# Nanobody design against an XRE-family HTH transcriptional regulator from Pseudochelatococcus contaminans

Target: MITPTQSKMARAALDWSIRDLARQAAVGVSTVTRFENGQGEPIPATVQAIKLALEAEGIRFTEHGVEMPALGGNDE

Starting nanobody (numbered sequentially along the chain): QVQLQESGGGLVQAGGSLRLSCAASGGTLRNFFGGWFRQAPGKEREFVAASSGSGIRTYYADSVRGRFTISRDNAKNTVYLEMNSLKPEDTAVYYCAAVPPPPFNVRDPSEYSFWGQGTQVTVSS

Predicted structure:
């Protein structure tokens, strides 16, 4: 599962607010907030939905960080 | 297993417009990069356009930039290619493709896991 820190890093790379991520992952804003603040026990399906939404925009997660390759793009 | 089906191809006069659709079944495209490729007779398959999962990030071949627009409707599980100002050199079989999670190069057909059967676009002068 990705970490709260990795989710924050990915959102920064995409210039996304918490609301943007919640919309794209189809989860509640409060759910993303609690996950990124390390509050409560993360639900694996929710964390996977967040991860997939971020990866769908070109984010690649590394062991302790994130990458956002150019993907061969001229029109990013 | 995701299956892709293109539609909207046909014969059109130069300067005309067509809109291609790529409907997915057997799974969702919500988190896939979607793309369009084309192949004219005797030529290699070439990249046309690609879209990130949200549709916010889009990518175009230089030859179609400004004339073609890729879009998607994740609720309908469909990717579109709006083609305007068509030229005879746009004549080709157009293929829809998809890949999860992000590819290293959206322009590289070898990166894509799922492909449609293709739809013919013919632009007459």
């Amino acid at each position: 599962m990705i970490t709260p820190t990795q989710s924050k890093m990915a959102r920064a790379a995409l210039d996304w607010s918490i609301r943007d991520l919640a919309r794209q992952a189809a989860v509640g804003v409060s759910t993303v907030t609690r996950f990124e603040n390390g509050q409560g026990e993360p639900i694996p399906a929710t964390v996977q939905a967040i991860k997939l939404a971020l990866e769908a925009e070109g984010i690649r997660f590394t062991e302790h960080g994130v990458e956002m390759p150019a993907l061969g793009g001229n029109d990013e | 297993q995701v299956q892709l089906q293109e539609s909207g191809g046909g014969l059109v006069q130069a300067g005309g417009s067509l809109r291609l659709s790529c409907a997915a079944s057997g799974g969702t495209l919500r988190n896939f990069f979607g793309g369009w490729f084309r192949q004219a007779p005797g030529k290699e398959r070439e990249f046309v356009a690609a879209s990130s999962g949200s549709g916010i990030r889009t990518y175009y071949a230089d030859s179609v930039r400004g004339r073609f627009t890729i879009s998607r409707d994740n609720a309908k599980n469909t990717v579109y290619l709006e083609m305007n100002s068509l030229k005879p050199e746009d004549t080709a079989v157009y293929y829809c493709a998809a890949v999860p999670p992000p590819p290293f190069n959206v322009r590289d057909p070898s990166e894509y896991s799922f492909w449609g059967q293709g739809t013919q676009v013919t632009v007459s002068s």

All structures and binding effects described here are computed predictions, not measurements.

## S54T/R57D/P101H

S54T/R57D/P101H scores far below the starting design, which remains the parent sequence. In the parent, S54 (CDR2) hydrogen-bonds to target E57, R57 (CDR2) rests against target M68, and P101 (CDR3) against target E55. The variant cannot be placed reliably. An aspartate near this acidic surface may be unfavorable, but the swaps are not tested separately.

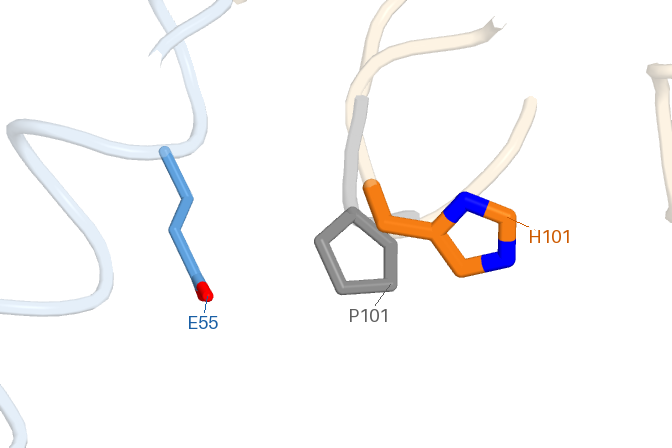
P101H near target E55, overlaid on the parent's pose, with the old side chain gray, the new one orange and target residues blue. Only one of the repeated predictions is pictured each time, with dashes for its possible hydrogen bonds; the description keeps to bonds found in a majority of the models.

## N31D/R57Y

N31D/R57Y is predicted to diminish binding. The parent's N31 (CDR1) touches target L52 and A56, a nonpolar patch that may suit a charge poorly, while tyrosine removes R57's positive charge. No dependable pose emerges to show which matters.

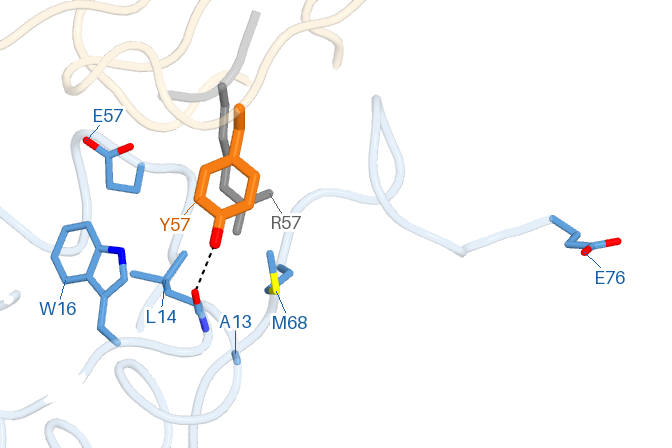
R57Y with target L14, W16, E57 and M68.

## R107H

With R107H, predicted binding is reduced. The parent's R107 (CDR3) hydrogen-bonds to the backbone of target G72. Histidine is shorter, but its placement is too uncertain to explain the drop.

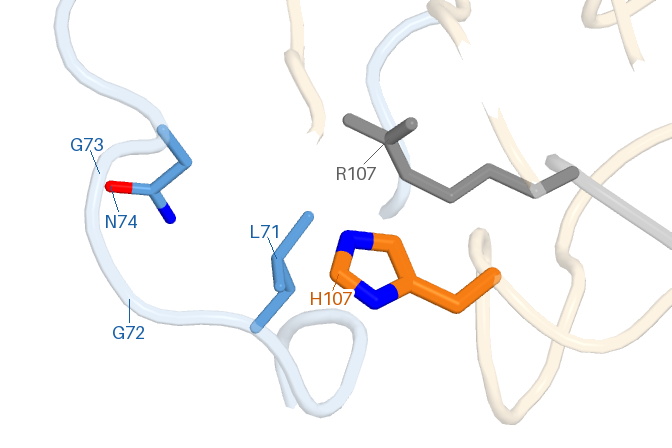
R107H beside target L71 through N74.

## R30Q/G53L/F104K

R30Q/G53L/F104K comes out behind in the prediction. In the parent, R30 (CDR1) hydrogen-bonds to the backbone of target Q24, G53 (CDR2) bonds backbone to backbone with target A56, and F104 (CDR3) lies against target R60. Lysine could repel that arginine and leucine could crowd the helix, though the variant has no trustworthy pose to confirm either.

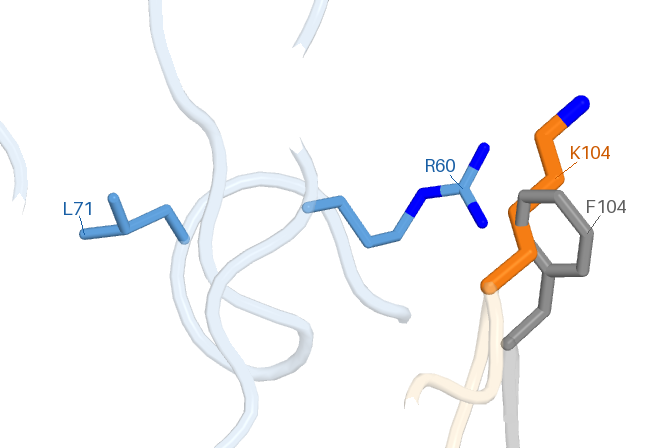
F104K with target R60 and L71.

## S52K/T58S

The CDR2 pair S52K/T58S is predicted to destabilize the complex severely, and its pose is unresolved. The parent's S52 hydrogen-bonds to target E57, whereas T58 only grazes target D75 and E76. Lysine complements glutamate in charge but may be too long for a serine's space.

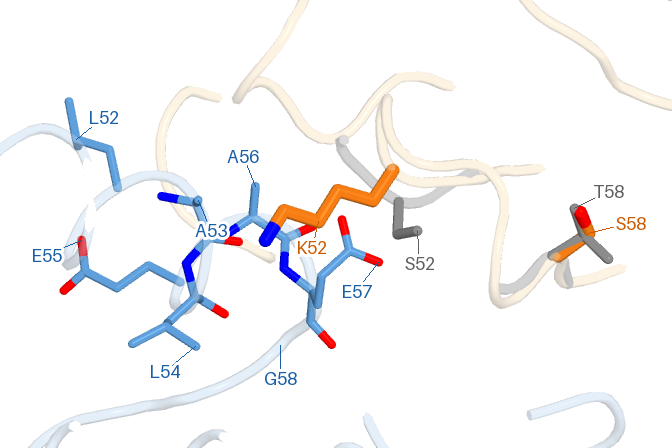
S52K/T58S overlaid on the parent's pose, with target L52 through G58.

## S52T

S52T leaves predicted binding essentially unchanged, so the parent stays. Threonine keeps both the hydrogen bond and the close contact with target E57, suggesting that a small hydroxyl side chain is enough here.

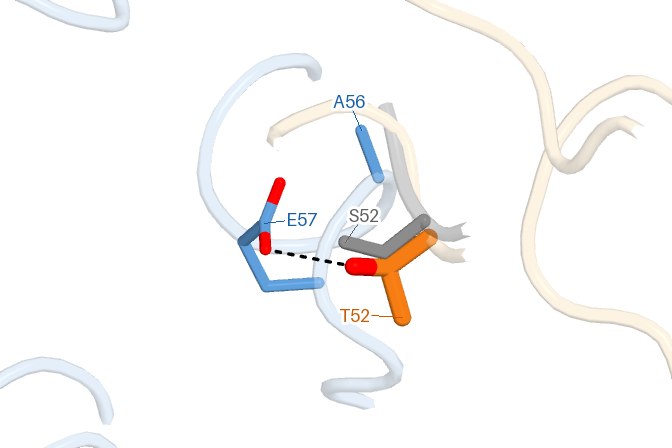
S52T with target A56 and E57.

## R30K/N31K

R30K/N31K scores far below the parent. These CDR1 swaps alter the residues that bond to the backbone of target Q24 and touch target L52 and A56. Lysine offers less varied hydrogen-bonding geometry than arginine and brings charge to the nonpolar patch; without a reliable pose, both explanations are tentative.

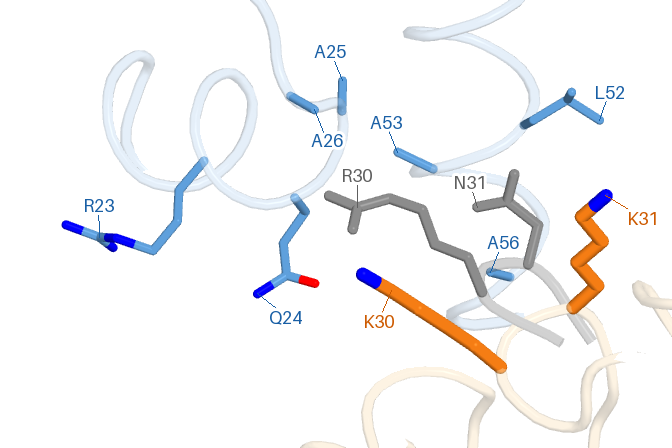
R30K/N31K with target R23, Q24, L52 and A56.

## P101L

P101L alone is predicted to diminish binding sharply. The parent's proline sits against target E55, within a run of CDR3 prolines. The variant has no convincing placement, perhaps because the loop needs proline's rigidity or compactness.

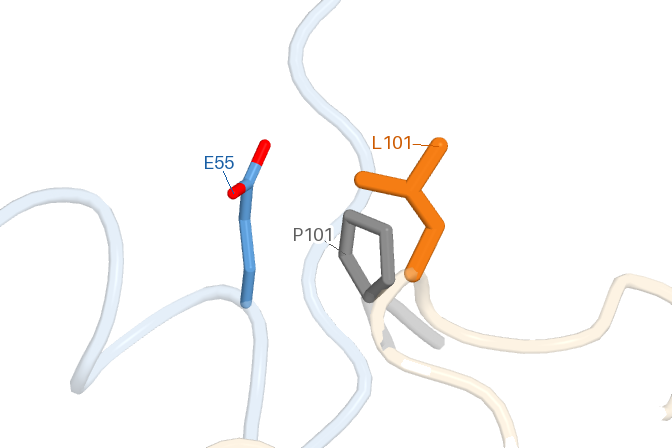
P101L next to target E55.

## Y59N

Y59N scores above the parent sequence and replaces it. At this CDR2 position, tyrosine leans on target E76; the smaller asparagine touches target L71 and hydrogen-bonds to the backbone of target N74. CDR2 appears to settle closer: S54 now meets target W16 and Q24, and I56 also reaches W16, although N31 loses target L52.

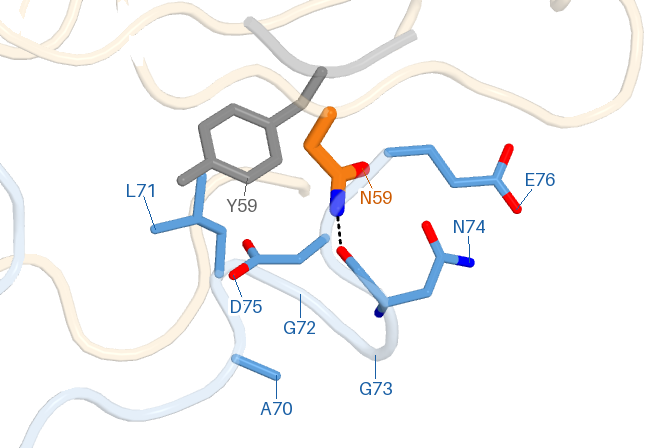
Y59N along target A70 through E76.

## G53P/I56T

Predicted binding is improved by G53P/I56T, and both CDR2 swaps are carried forward. Proline gives up glycine's backbone bond to target A56 but nestles against that residue, possibly stiffening the loop. Threonine turns a nonpolar contact with target W16 into a hydrogen bond. Binder R30 adds bonds to target R23 and Q24, and R57 reaches target L14, while F33 loses target A56, E57 and G58. Neither swap can be credited alone.

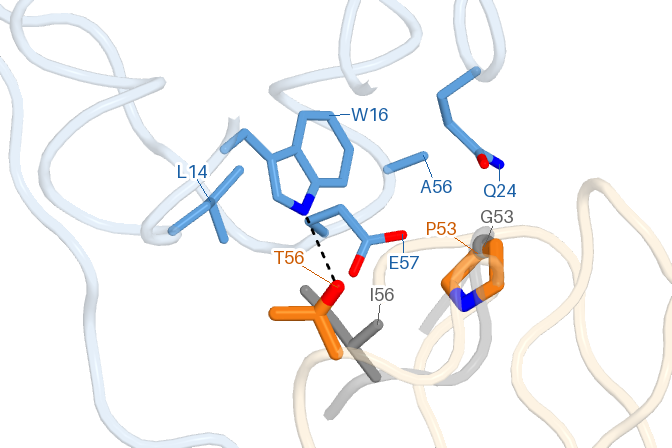
G53P/I56T with target L14, W16, Q24, A56 and E57.

## S54G/T56V/R107Q

S54G/T56V/R107Q comes out far behind in the prediction, with no reliable pose. Glycine and valine remove the hydroxyls that S54 and T56 offer to target E57 and W16, a plausible cause. Glutamine also shortens binder residue 107, which touches target G72 in this parent.

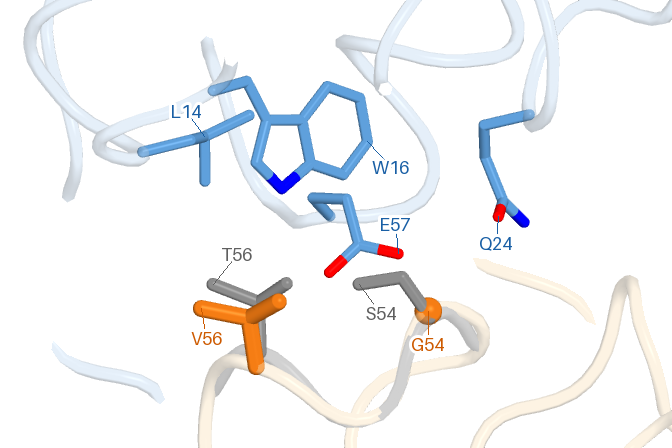
S54G/T56V overlaid on the parent's pose, with target L14, W16, Q24 and E57.

## F33W/V106I/S113D

F33W/V106I/S113D scores below the parent. In CDR1, W33 keeps phenylalanine's contact with target L71, touches target E57 and hydrogen-bonds to the backbone of target A56. In CDR3, I106 still touches L71 but loses valine's backbone bond to it, which may outweigh those gains. Binder residue 113 has no lasting target contact before or after.

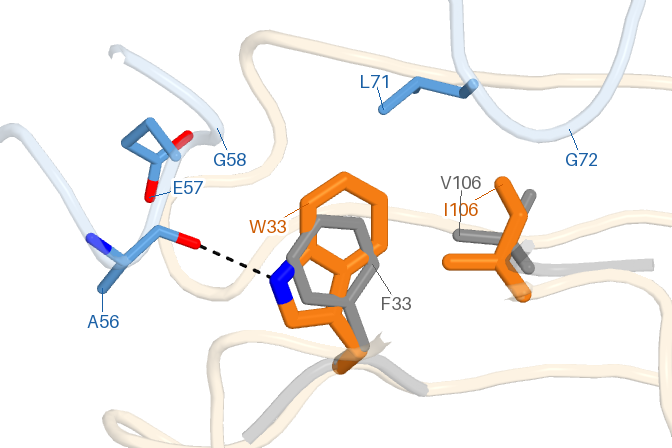
F33W/V106I with target A56, E57, L71 and G72.

## F33W/F104Q/V106T

F33W/F104Q/V106T is predicted to stabilize the complex and becomes the parent. W33 makes the same contacts as in the previous step, so the difference probably lies with its companions. T106, about valine's size, preserves the backbone bond to target L71 and adds a side-chain bond to that backbone. Binder residue 104 only brushes the target either way. Elsewhere, T58 gains a backbone bond with target E76, and R57 loses contact with L71.

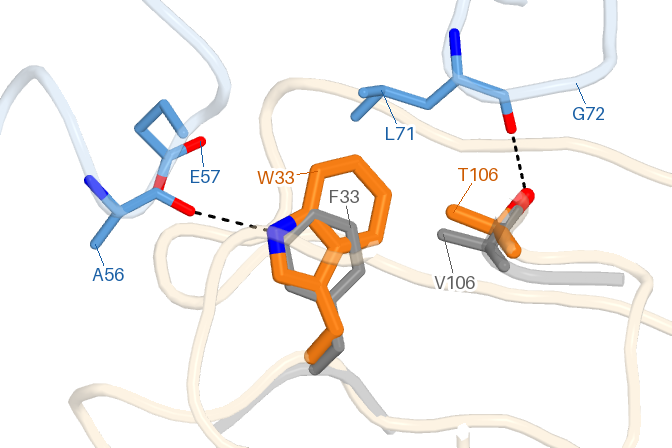
F33W/V106T with target A56, E57, L71 and G72.

## N59H

N59H is predicted to boost binding and is kept. In this parent, N59 simply touches target G73. Histidine lies against target G73 and N74 and hydrogen-bonds to target D75, so a polar ring seems to suit this acidic tail. Framework R65 gains contact with target E76, while W33 loses target E57.

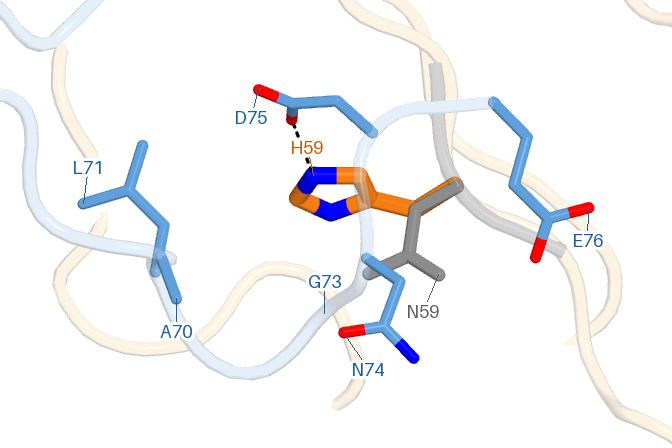
N59H with target L71 and G73 through E76.

## S52K/R57K

Predicted binding is greatly reduced by S52K/R57K, and the pose becomes uncertain. S52K again removes the hydroxyl that bonds to target E57. By now, binder R57 touches target L14 and M68, bonds to the backbones of target E57 and P69, and forms a salt bridge with target D75. Lysine keeps the charge but probably cannot reproduce that network; either swap could account for the loss.

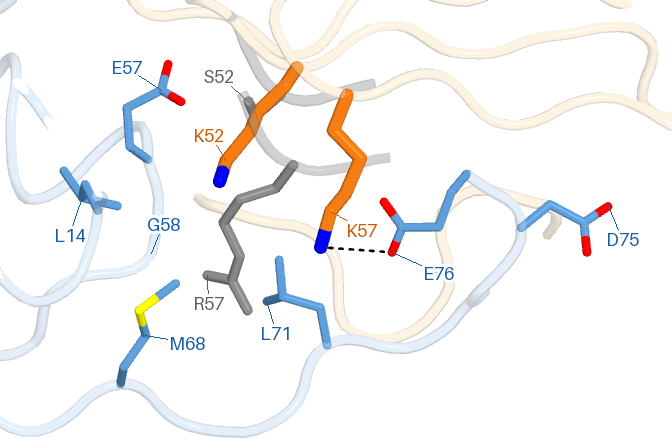
S52K/R57K with target L14, E57, M68 and D75.

## R107Y

R107Y scores about level with the parent and is not carried forward. Tyrosine rests on target G72 instead of hydrogen-bonding to its backbone. Binder P102 gains target G58, while T106 loses its side-chain bond to target L71. Arginine's bond thus seems dispensable, leaving the earlier histidine result unexplained.

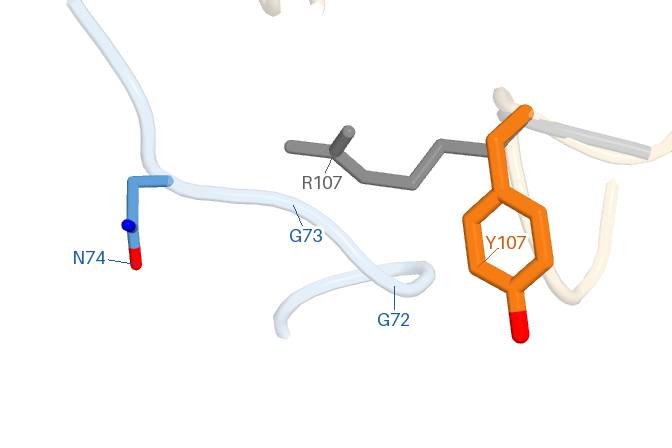
R107Y with target G72, G73 and N74.

## P53G/P101Y

P53G/P101Y comes out far behind in the prediction. Both parent prolines sit against target A56. G53 instead makes a backbone bond to target E57, and Y101 holds no steady contact. Binder R30, N31 and H59 pick up contacts, but R30 loses its bond to target R23, T106 its side-chain bond to target L71, and R57 its contact with target L14. Since the starting design already has G53, and P101L alone scores poorly, P101Y is the likelier cause.

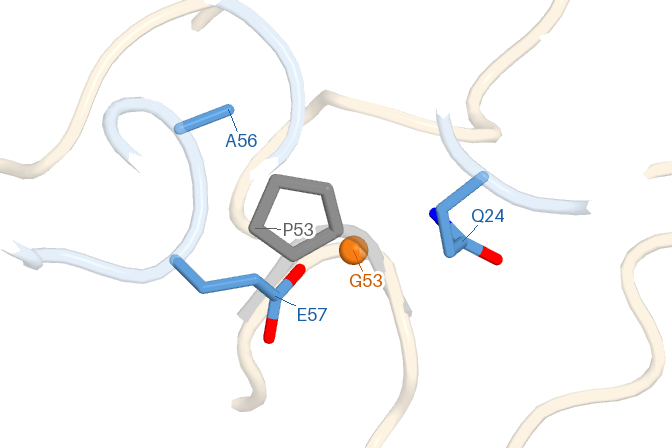
P53G with target Q24, A56 and E57.

## The best design

The best design comes from the N59H step and carries F33W/G53P/I56T/Y59H/F104Q/V106T. It scores far above the start, with a confidently predicted interface.

Final sequence: QVQLQESGGGLVQAGGSLRLSCAASGGTLRNFWGGWFRQAPGKEREFVAASSPSGTRTHYADSVRGRFTISRDNAKNTVYLEMNSLKPEDTAVYYCAAVPPPPQNTRDPSEYSFWGQGTQVTVSS

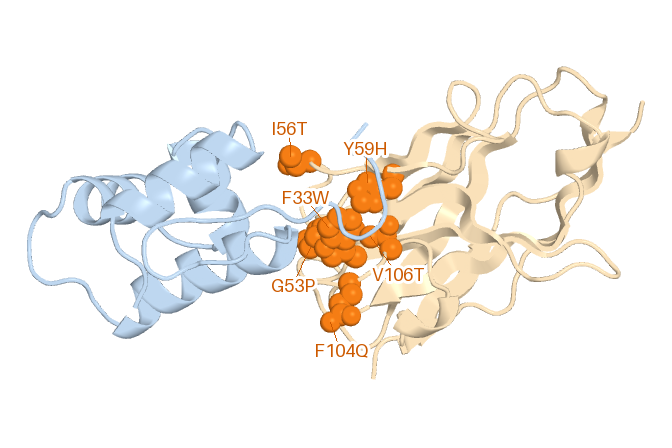
The final complex, with the target pale blue, the binder pale orange and side chains that differ from the start as orange spheres.

## What this target wants

The predictions favor a CDR2 rich in small hydroxyl side chains: serine or threonine at 52 and S54 for target E57, and T56 for target W16. Binder R57 links target L14, E57, M68, P69 and D75. At 59, histidine facing the acidic tail does best, followed by asparagine, then tyrosine.

Around the target's helices, the favored design has P53 and P101 against A56, W33 bonding to the backbone of A56, and R30 bonding to the backbones of R23 and Q24. T106 holds the backbone of target L71, and arginine or tyrosine at 107 meets target G72. Support for W33, P53, T56 and T106 comes only from combined swaps.

The clearest thing to avoid is replacing P101: all variants that do so score far lower. The predictions also disfavor histidine at 107 and, in combined swaps, lysine at 52, charge at 31, replacement of R30 or R57, and loss of the hydroxyls at 54 and 56.